Antibody Fv substitutions against a bacterial SpoVT-AbrB domain-containing protein

Target, a SpoVT-AbrB domain-containing protein: MELINRTHQRSRKGESTVSVTIKGVITISKVAALTLGLKSGDEVAFYQDEKASADWYLKKEKGVKLRQNSAGGMLCNCASVARSLLKSIDKSEKANMMLATEPIEGGFYAIITRAAK

Starting Fv, with heavy chain (HC) and light chain (LC) each numbered sequentially: VH: EVQLQESGPSLVKPSQTLSLTCSVTGDSISDNLWSWIRKFPGNKLEYMGYIFDEDYVFYHPSLKSRISITRDTSKNQHYLQLSSVTTEDTATYYCANGSLEYWGEGTLVTVSA VL: DIVLTQSPATLSVTPGDSVSLSCRASQSVDDNLHWYQQKSHESPRLLIKYADELESGIPSRFSGSGSGTDFTLSINSVETEDFGMYFCQQDDTQLDTFGGGTKLEIK

Predicted complex (target, then binder):
């Protein structure tokens, strides 16, 4: 019989997510920011697959500058990225999406657009 | 279906603060953008700003010293405050979503001594 | 600020006429130009988004065209319910702006 004491276990709060809005406000959840090692002042770039226009990726590299929000996640504004993403998935106002927690080759994290809310 | 409704006083004296409430039904205000627009006598429309959350708001540059847009997610409401008003702030005030597809009914606010 | 100039200021027509309303932007807004109708004592109603996309529930007699700086709203065979104000609006930048409006009135 193997037992684990869960009484003082720290819970993980929230999910690994990225959101975009029609005005270009983009958020990266606290969980996603911790997974990617993002801090205020770091930069990220957004990539779209040329042959599968709904397939988007996030990478920690020179790009759009982030600042930390009060929830411990990351925040930036990039209207061109947000609008292109929304158009590619037929959304008009916003999308909230899961972000992959493991990168593919090259350090790209998939933005899961199929179940966008 | 998203519905928006403005409420607040219809008469405000010069130098006072104009305070309006937008009540939203049919969707949560969390994770959405919410806008304020006003229409002056003579049919001139002015975009005043928007709120995403407590960490991200946008204000019209000419208003930024006097405007505050805030929200209360537990009441599903967002708010407009405009300080130091003059008669030039007399207008019909509307709230709307981020893309300006859904508008409230509007509320006329008159600034008069 | 991006200035939107609408013309004419007033358009007097008889029901059944076809009309075109102009909106010109002081700089390119690509296709980020939208058209609204506002009748007396009502809120603005979105008609056309992104220059030429008809909003759901809007009659097909409304159509839009243009890109960049020169945009047109067309109404094919005006009906009595169409009289009122028409505004263009751009959201290419963070600061949305509106045109001064065109009043469509009965002759």
């Amino acid at each position: 019989m193997e037992l684990i004491n869960r009484t003082h276990q720290r819970s993980r709060k929230g999910e690994s997510t990225v959101s975009v809005t029609i005005k270009g406000v983009i958020t990266i959840s606290k969980v996603a920011a911790l997974t990617l090692g993002l801090k205020s002042g770091d930069e990220v770039a957004f990539y779209q697959d040329e042959k599968a226009s709904a397939d988007w990726y996030l990478k920690k590299e020179k790009g759009v500058k982030l600042r930390q929000n009060s929830a411990g996640g990351m925040l930036c504004n990039c209207a061109s990225v947000a609008r292109s993403l929304l158009k590619s998935i037929d959304k008009s106002e916003k999308a909230n999406m899961m972000l992959a927690t493991e990168p593919i080759e090259g350090g790209f994290y998939a933005i899961i657009t199929r179940a966008a809310k | 279906e998203v519905q928006l409704q403005e409420s607040g006083p219809s008469l405000v004296k010069p130098s006072q603060t104009l305070s309006l409430t937008c009540s939203v039904t049919g969707d949560s205000i969390s994770d959405n953008l919410w806008s304020w627009i006003r229409k002056f006598p003579g049919n001139k429309l002015e975009y005043m700003g928007y709120i995403f959350d407590e960490d991200y708001v946008f204000y019209h540059p000419s208003l930024k010293s006097r405007i505050s847009i805030t929200r209360d997610t537990s009441k599903n409401q967002h708010y407009l405050q405009l300080s130091s008003v003059t008669t030039e702030d007399t207008a019909t005030y509307y709230c709307a979503n981020g893309s300006l597809e859904y508008w409230g009914e509007g509320t006329l606010v008159t600034v008069s001594a | 600020d991006i200035v939107l100039t609408q013309s004419p200021a007033t358009l007097s027509v008889t029901p059944g006429d076809s009309v075109s309303l102009s909106c010109r932007a002081s700089q390119s807004v690509d296709d980020n130009l939208h058209w609204y109708q506002q009748k007396s004592h009502e809120s603005p109603r979105l008609l056309i988004k992104y220059a030429d996309e008809l909003e759901s529930g809007i009659p097909s007699r409304f159509s839009g065209s243009g890109s960049g700086t020169d945009f047109t709203l067309s109404i094919n065979s005006v009906e009595t319910e169409d009289f009122g104000m028409y505004f263009c609006q751009q959201d290419d930048t963070q600061l949305d702006t509106f045109g001064g409006g065109t009043k469509l009135e009965i002759k």

All structures and binding outcomes here are computed predictions, not measurements.

The first variant carries HC p.Asp55Ser, and predicted affinity falls sharply. In the starting design, this CDR-H2 aspartate hydrogen bonds to the side chain and backbone of target Ser70, lies against Asn69, and bonds to Arg67 through its own backbone. With serine, no reliable binding mode emerges. A short, neutral hydroxyl is probably a poor stand-in for the carboxylate.

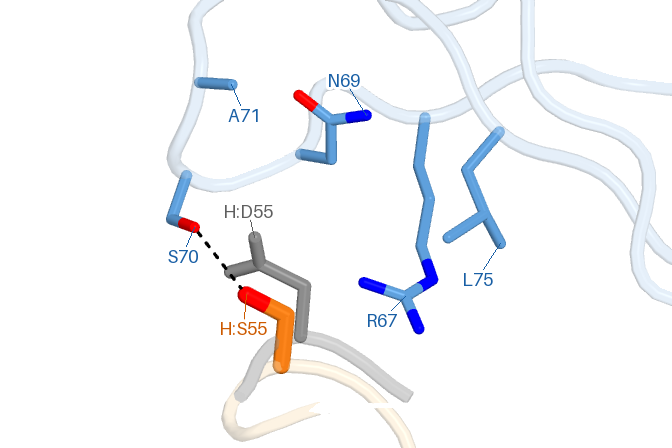
HC p.Asp55Ser near target Arg67, Asn69 and Ser70, with the old side chain gray, the new one orange and target residues blue. In every panel, a dashed line is a polar contact in that particular model; the text counts only contacts that most of the models share.

LC p.Asp96Trp gives a large predicted loss. The CDR-L3 aspartate forms a salt bridge with target Lys23, whereas the tryptophan variant cannot be placed with confidence. Lost charge pairing, added bulk or both could be responsible.

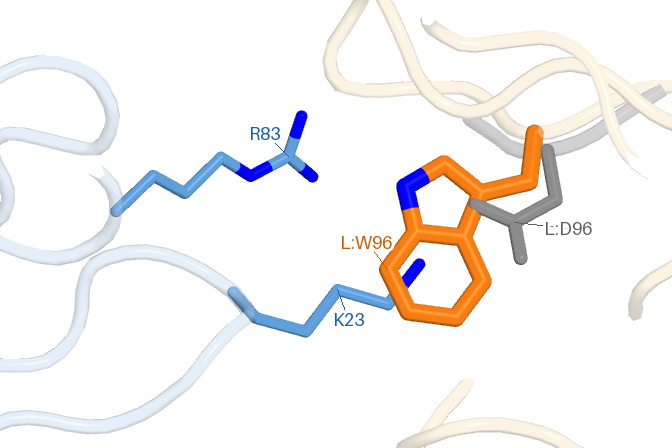
LC p.Asp96Trp overlaid on the earlier pose, with target Lys23 and Arg83.

With HC p.Asp55Gly, predicted affinity drops steeply and the placement is uncertain. Glycine has no side chain to offer target Ser70, and it may also loosen the binder's loop.

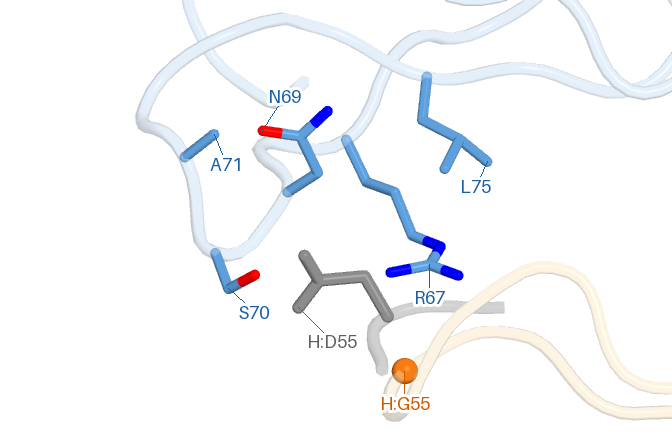
HC p.Asp55Gly beside target Arg67, Asn69 and Ser70.

HC p.Asp55Asn produces a large predicted loss, with no dependable model of the complex. Asparagine is nearly the shape of aspartate, but it is neutral and trades an acceptor oxygen for a donor. This suggests that the target's Ser70 loop needs the carboxylate itself.

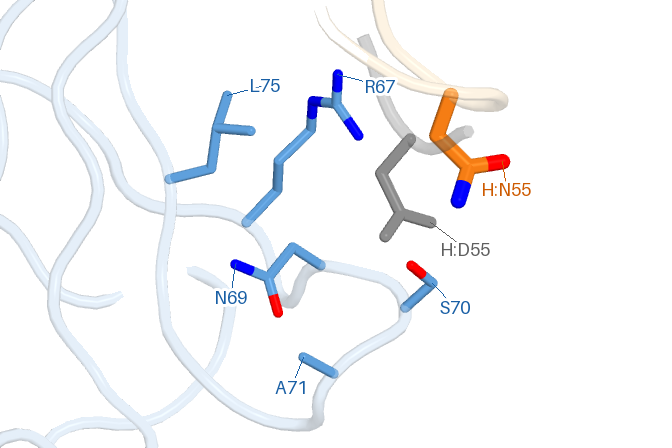
HC p.Asp55Asn with target Arg67, Asn69 and Ser70.

The next variant combines HC p.Leu33Ala and LC p.Tyr50Lys, and predicted affinity rises. In CDR-H1, leucine rests against target Thr21 and Lys23, while alanine reaches only Lys23. In CDR-L2, tyrosine grazes target Ile22, and lysine makes no lasting contact. Elsewhere, HC Asp27 gains a salt bridge to target Lys94, and HC Asn32 now touches and hydrogen bonds to Glu93. These new polar contacts may account for the gain, but neither substitution can be credited alone. Both enter the working design.

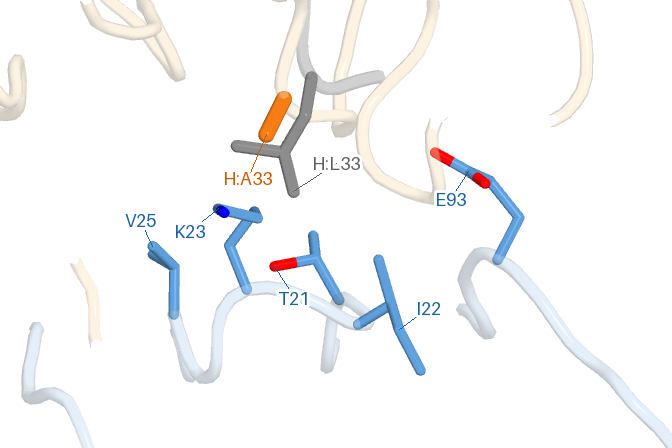
HC p.Leu33Ala near target Thr21, Lys23 and Glu93.

Predicted affinity falls with HC p.Tyr56Val. The CDR-H2 tyrosine covers Val25, Leu75 and Asn77 on the target's strands and hydrogen bonds to Asn77. Valine keeps the two hydrophobic partners but loses Asn77, and HC Asn32 loses its bond to target Glu93. A new salt bridge from LC Asp31 to target Lys87 does not appear to compensate. The site seems to suit a long side chain with a polar tip.

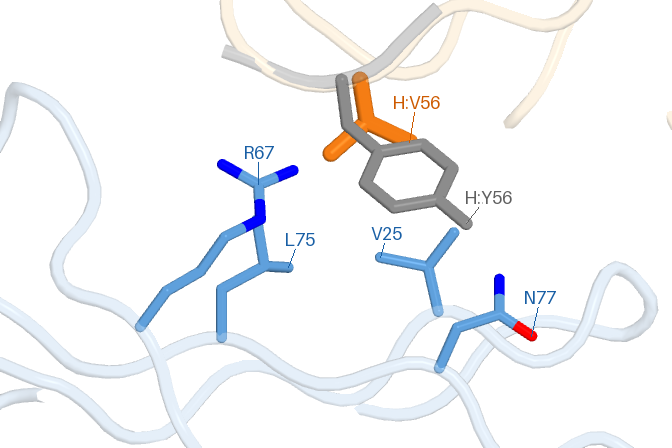
HC p.Tyr56Val with target Val25, Leu75 and Asn77.

HC p.Asp55Tyr brings a large predicted loss. Tyrosine retains the backbone bond to target Arg67 and the contact with Asn69, but every interaction with Ser70 disappears. HC Phe52 also leaves target Thr27, HC Asn32 trades Glu93 for a hydrogen bond to Lys94, and LC Asp31 pairs with Lys87. Keeping Arg67 and Asn69 seems insufficient without the bonds to Ser70.

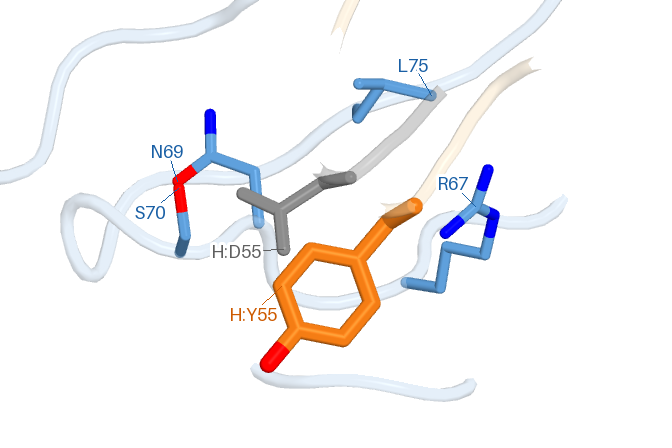
HC p.Asp55Tyr beside target Arg67, Asn69 and Ser70.

When HC p.Asn97Lys and HC p.Gly98Tyr are made together in CDR-H3, predicted affinity falls sharply. In the working design both positions hydrogen bond to target Glu93, Gly98 through its backbone. The variant has no trustworthy placement, even though lysine could in principle pair with glutamate. The larger side chains may crowd this close approach, but their effects cannot be separated.

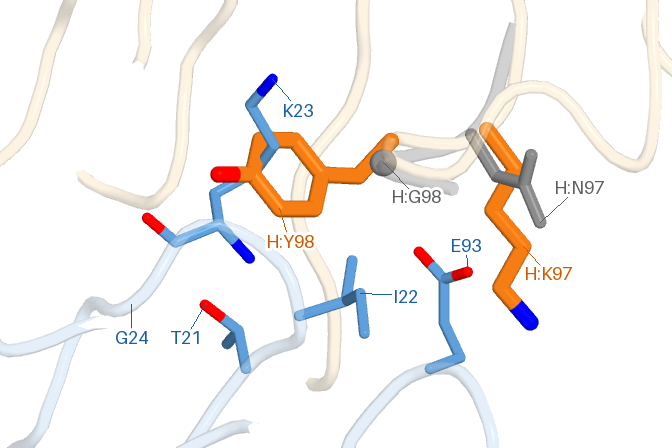
HC p.Asn97Lys and HC p.Gly98Tyr overlaid on the earlier pose, with target Ile22, Lys23 and Glu93.

HC p.Gly98Ala leaves predicted affinity essentially unchanged. Alanine makes the same backbone hydrogen bond to target Glu93, so a methyl group appears to be tolerated without adding anything useful. The working design keeps glycine.

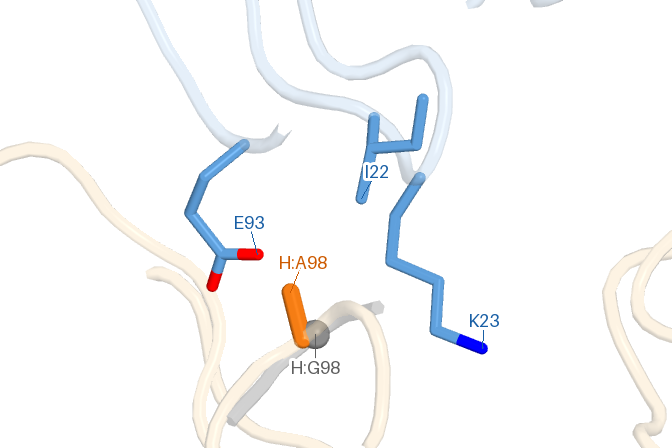
HC p.Gly98Ala near target Ile22, Lys23 and Glu93.

A large predicted loss follows HC p.Asp55Ala, and the binding mode is unresolved. A methyl group cannot accept hydrogen bonds from target Ser70, which fits the apparent need for a carboxylate here.

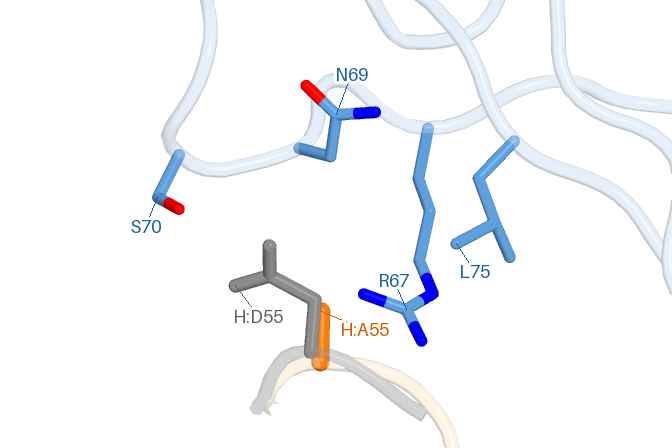
HC p.Asp55Ala overlaid on the earlier pose, with target Arg67, Asn69 and Ser70.

Pairing HC p.Asn32His with HC p.Phe52Tyr lowers predicted affinity. Histidine stays against target Lys94 but gives up asparagine's contact and hydrogen bond with Glu93, and the salt bridge from HC Asp27 to Lys94 goes too. Tyrosine covers target Thr21, Val25 and Thr27 as phenylalanine does. HC Ser99 newly touches target Ile22, and LC Gln94 bonds to Asn77. The thinner polar network around Glu93 and Lys94 may explain the loss, though either substitution could be the cause.

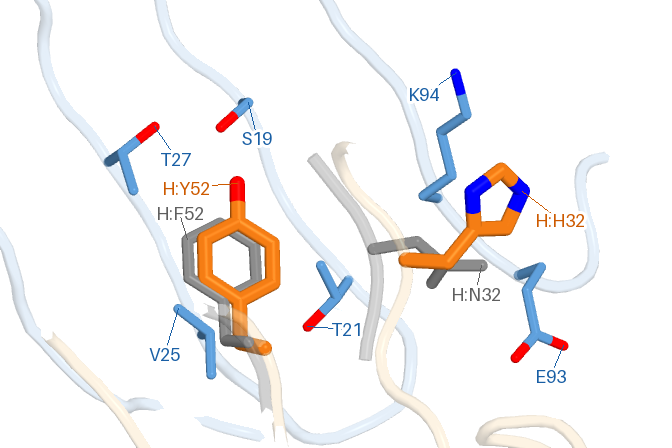
HC p.Asn32His and HC p.Phe52Tyr with target Thr21, Val25, Thr27, Glu93 and Lys94.

With HC p.Ala33Ile, predicted affinity rises. Isoleucine keeps alanine's contact with target Lys23 and extends to Thr21. The gain comes even though HC Asp27 loses its salt bridge to target Lys94 and HC Asn32 leaves Glu93, which suggests that those contacts are dispensable. A branched hydrophobic side chain may fill this space better than a methyl group. The original leucine reaches the same two residues, however, so the contacts alone do not show whether isoleucine fits better than leucine. Ile33 joins LC Lys50 in the working design.

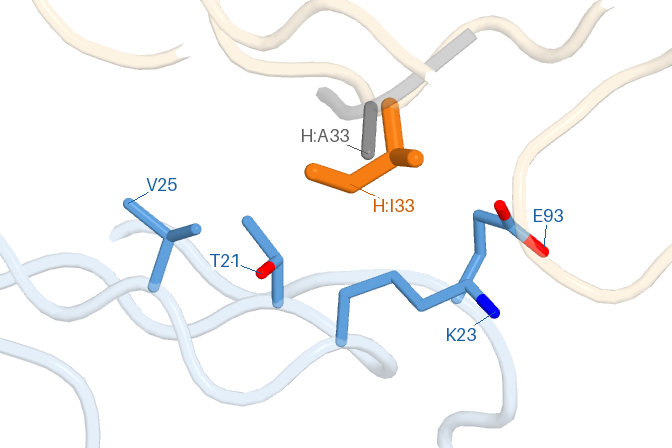
HC p.Ala33Ile near target Thr21, Lys23 and Val25.

HC p.Asp55Tyr, now on the Ile33 background, again gives a large predicted loss. This time the Fv binds in a different orientation. Tyr55 abandons target Arg67, Asn69 and Ser70, forms backbone hydrogen bonds with Thr101 and Glu102, and lies along Glu102, Pro103 and Ile104. The shift suggests that aspartate helps hold the original arrangement in place.

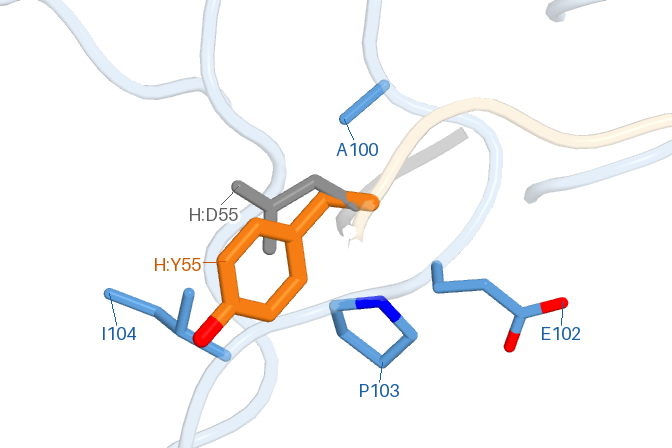
HC p.Asp55Tyr with the previous binder overlaid on the new pose, near target Glu102, Pro103 and Ile104.

Predicted affinity drops steeply with HC p.Phe52Asp. The CDR-H2 phenylalanine lies across target Thr21, Val25 and Thr27, while the aspartate variant yields no convincing complex. Replacing the ring with a small charged group probably removes useful packing and puts a carboxylate against a patch with no opposite charge.

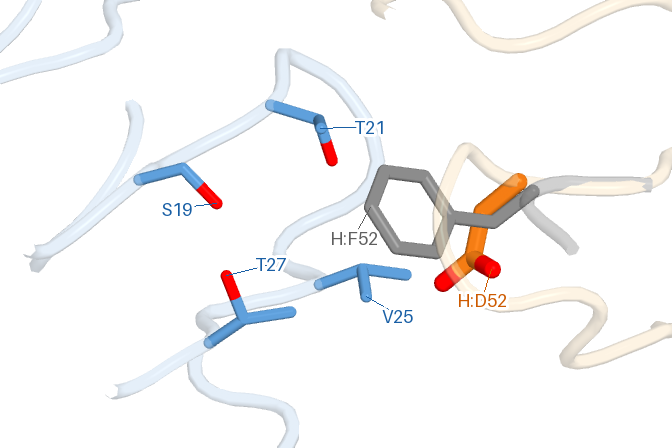
HC p.Phe52Asp overlaid on the earlier pose, with target Thr21, Val25 and Thr27.

HC p.Ser99Asn results in a predicted loss. The CDR-H3 serine hydrogen bonds to target Glu93 through both its hydroxyl and its backbone. Asparagine instead touches Ile22 and bonds to the side chain and backbone of Ser92. HC Asn32 regains Glu93, and the LC Gln94 backbone bonds to target Lys23, but these additions seem worth less than serine's close hold on the glutamate.

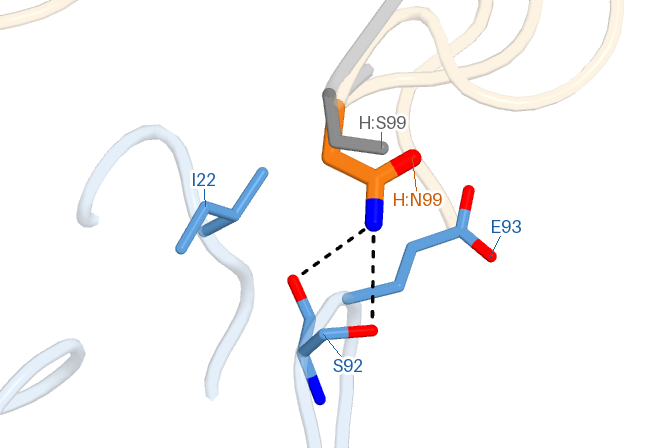
HC p.Ser99Asn beside target Ile22, Ser92 and Glu93.

The best design overall carries HC p.Leu33Ile and LC p.Tyr50Lys. It shows a large predicted gain over the start, and its interface is modelled with confidence.

Final Fv: VH: EVQLQESGPSLVKPSQTLSLTCSVTGDSISDNIWSWIRKFPGNKLEYMGYIFDEDYVFYHPSLKSRISITRDTSKNQHYLQLSSVTTEDTATYYCANGSLEYWGEGTLVTVSA VL: DIVLTQSPATLSVTPGDSVSLSCRASQSVDDNLHWYQQKSHESPRLLIKKADELESGIPSRFSGSGSGTDFTLSINSVETEDFGMYFCQQDDTQLDTFGGGTKLEIK

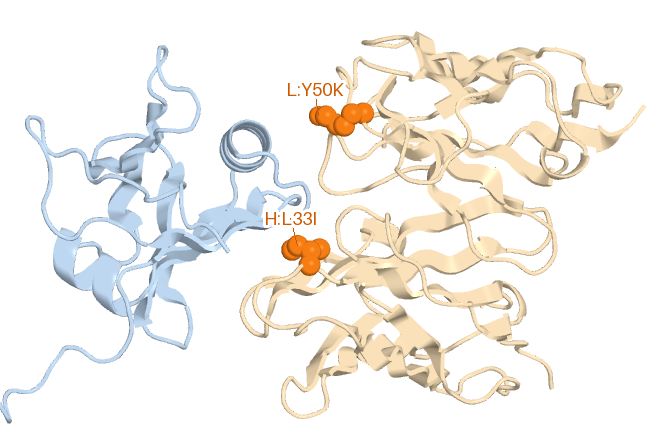
The final complex, with the target pale blue, the binder pale orange and the side chains that differ from the start as orange spheres.

Against this target, the predictions favor a hydrophobic and aromatic center surrounded by specific polar contacts. In the center, they favor isoleucine over alanine at HC 33 against target Thr21 and Lys23, an aromatic ring at HC 52 across Thr21, Val25 and Thr27, and tyrosine at HC 56 to cover Val25 and Leu75 while bonding to Asn77. LC Lys50 is retained, but its own contribution is unknown.

Among the polar contacts, the clearest preference is for aspartate at HC 55, facing target Ser70, where every replacement tried causes a large predicted loss. Target Lys23 appears to want the acidic partner at LC 96. LC Asp91 likewise pairs with target Arg83, although that position is untested. Target Glu93 is best served by compact CDR-H3 residues that hydrogen bond to it: Asn97, glycine or alanine at 98, and Ser99.

The predictions argue against removing the carboxylate at HC 55 or LC 96, putting an acid at HC 52, shortening HC 56 to valine, or enlarging HC 97 and 98 together. New contacts elsewhere do not make up for losing the hydrogen bonds to target Ser70 or Asn77, or those from HC Ser99 to Glu93.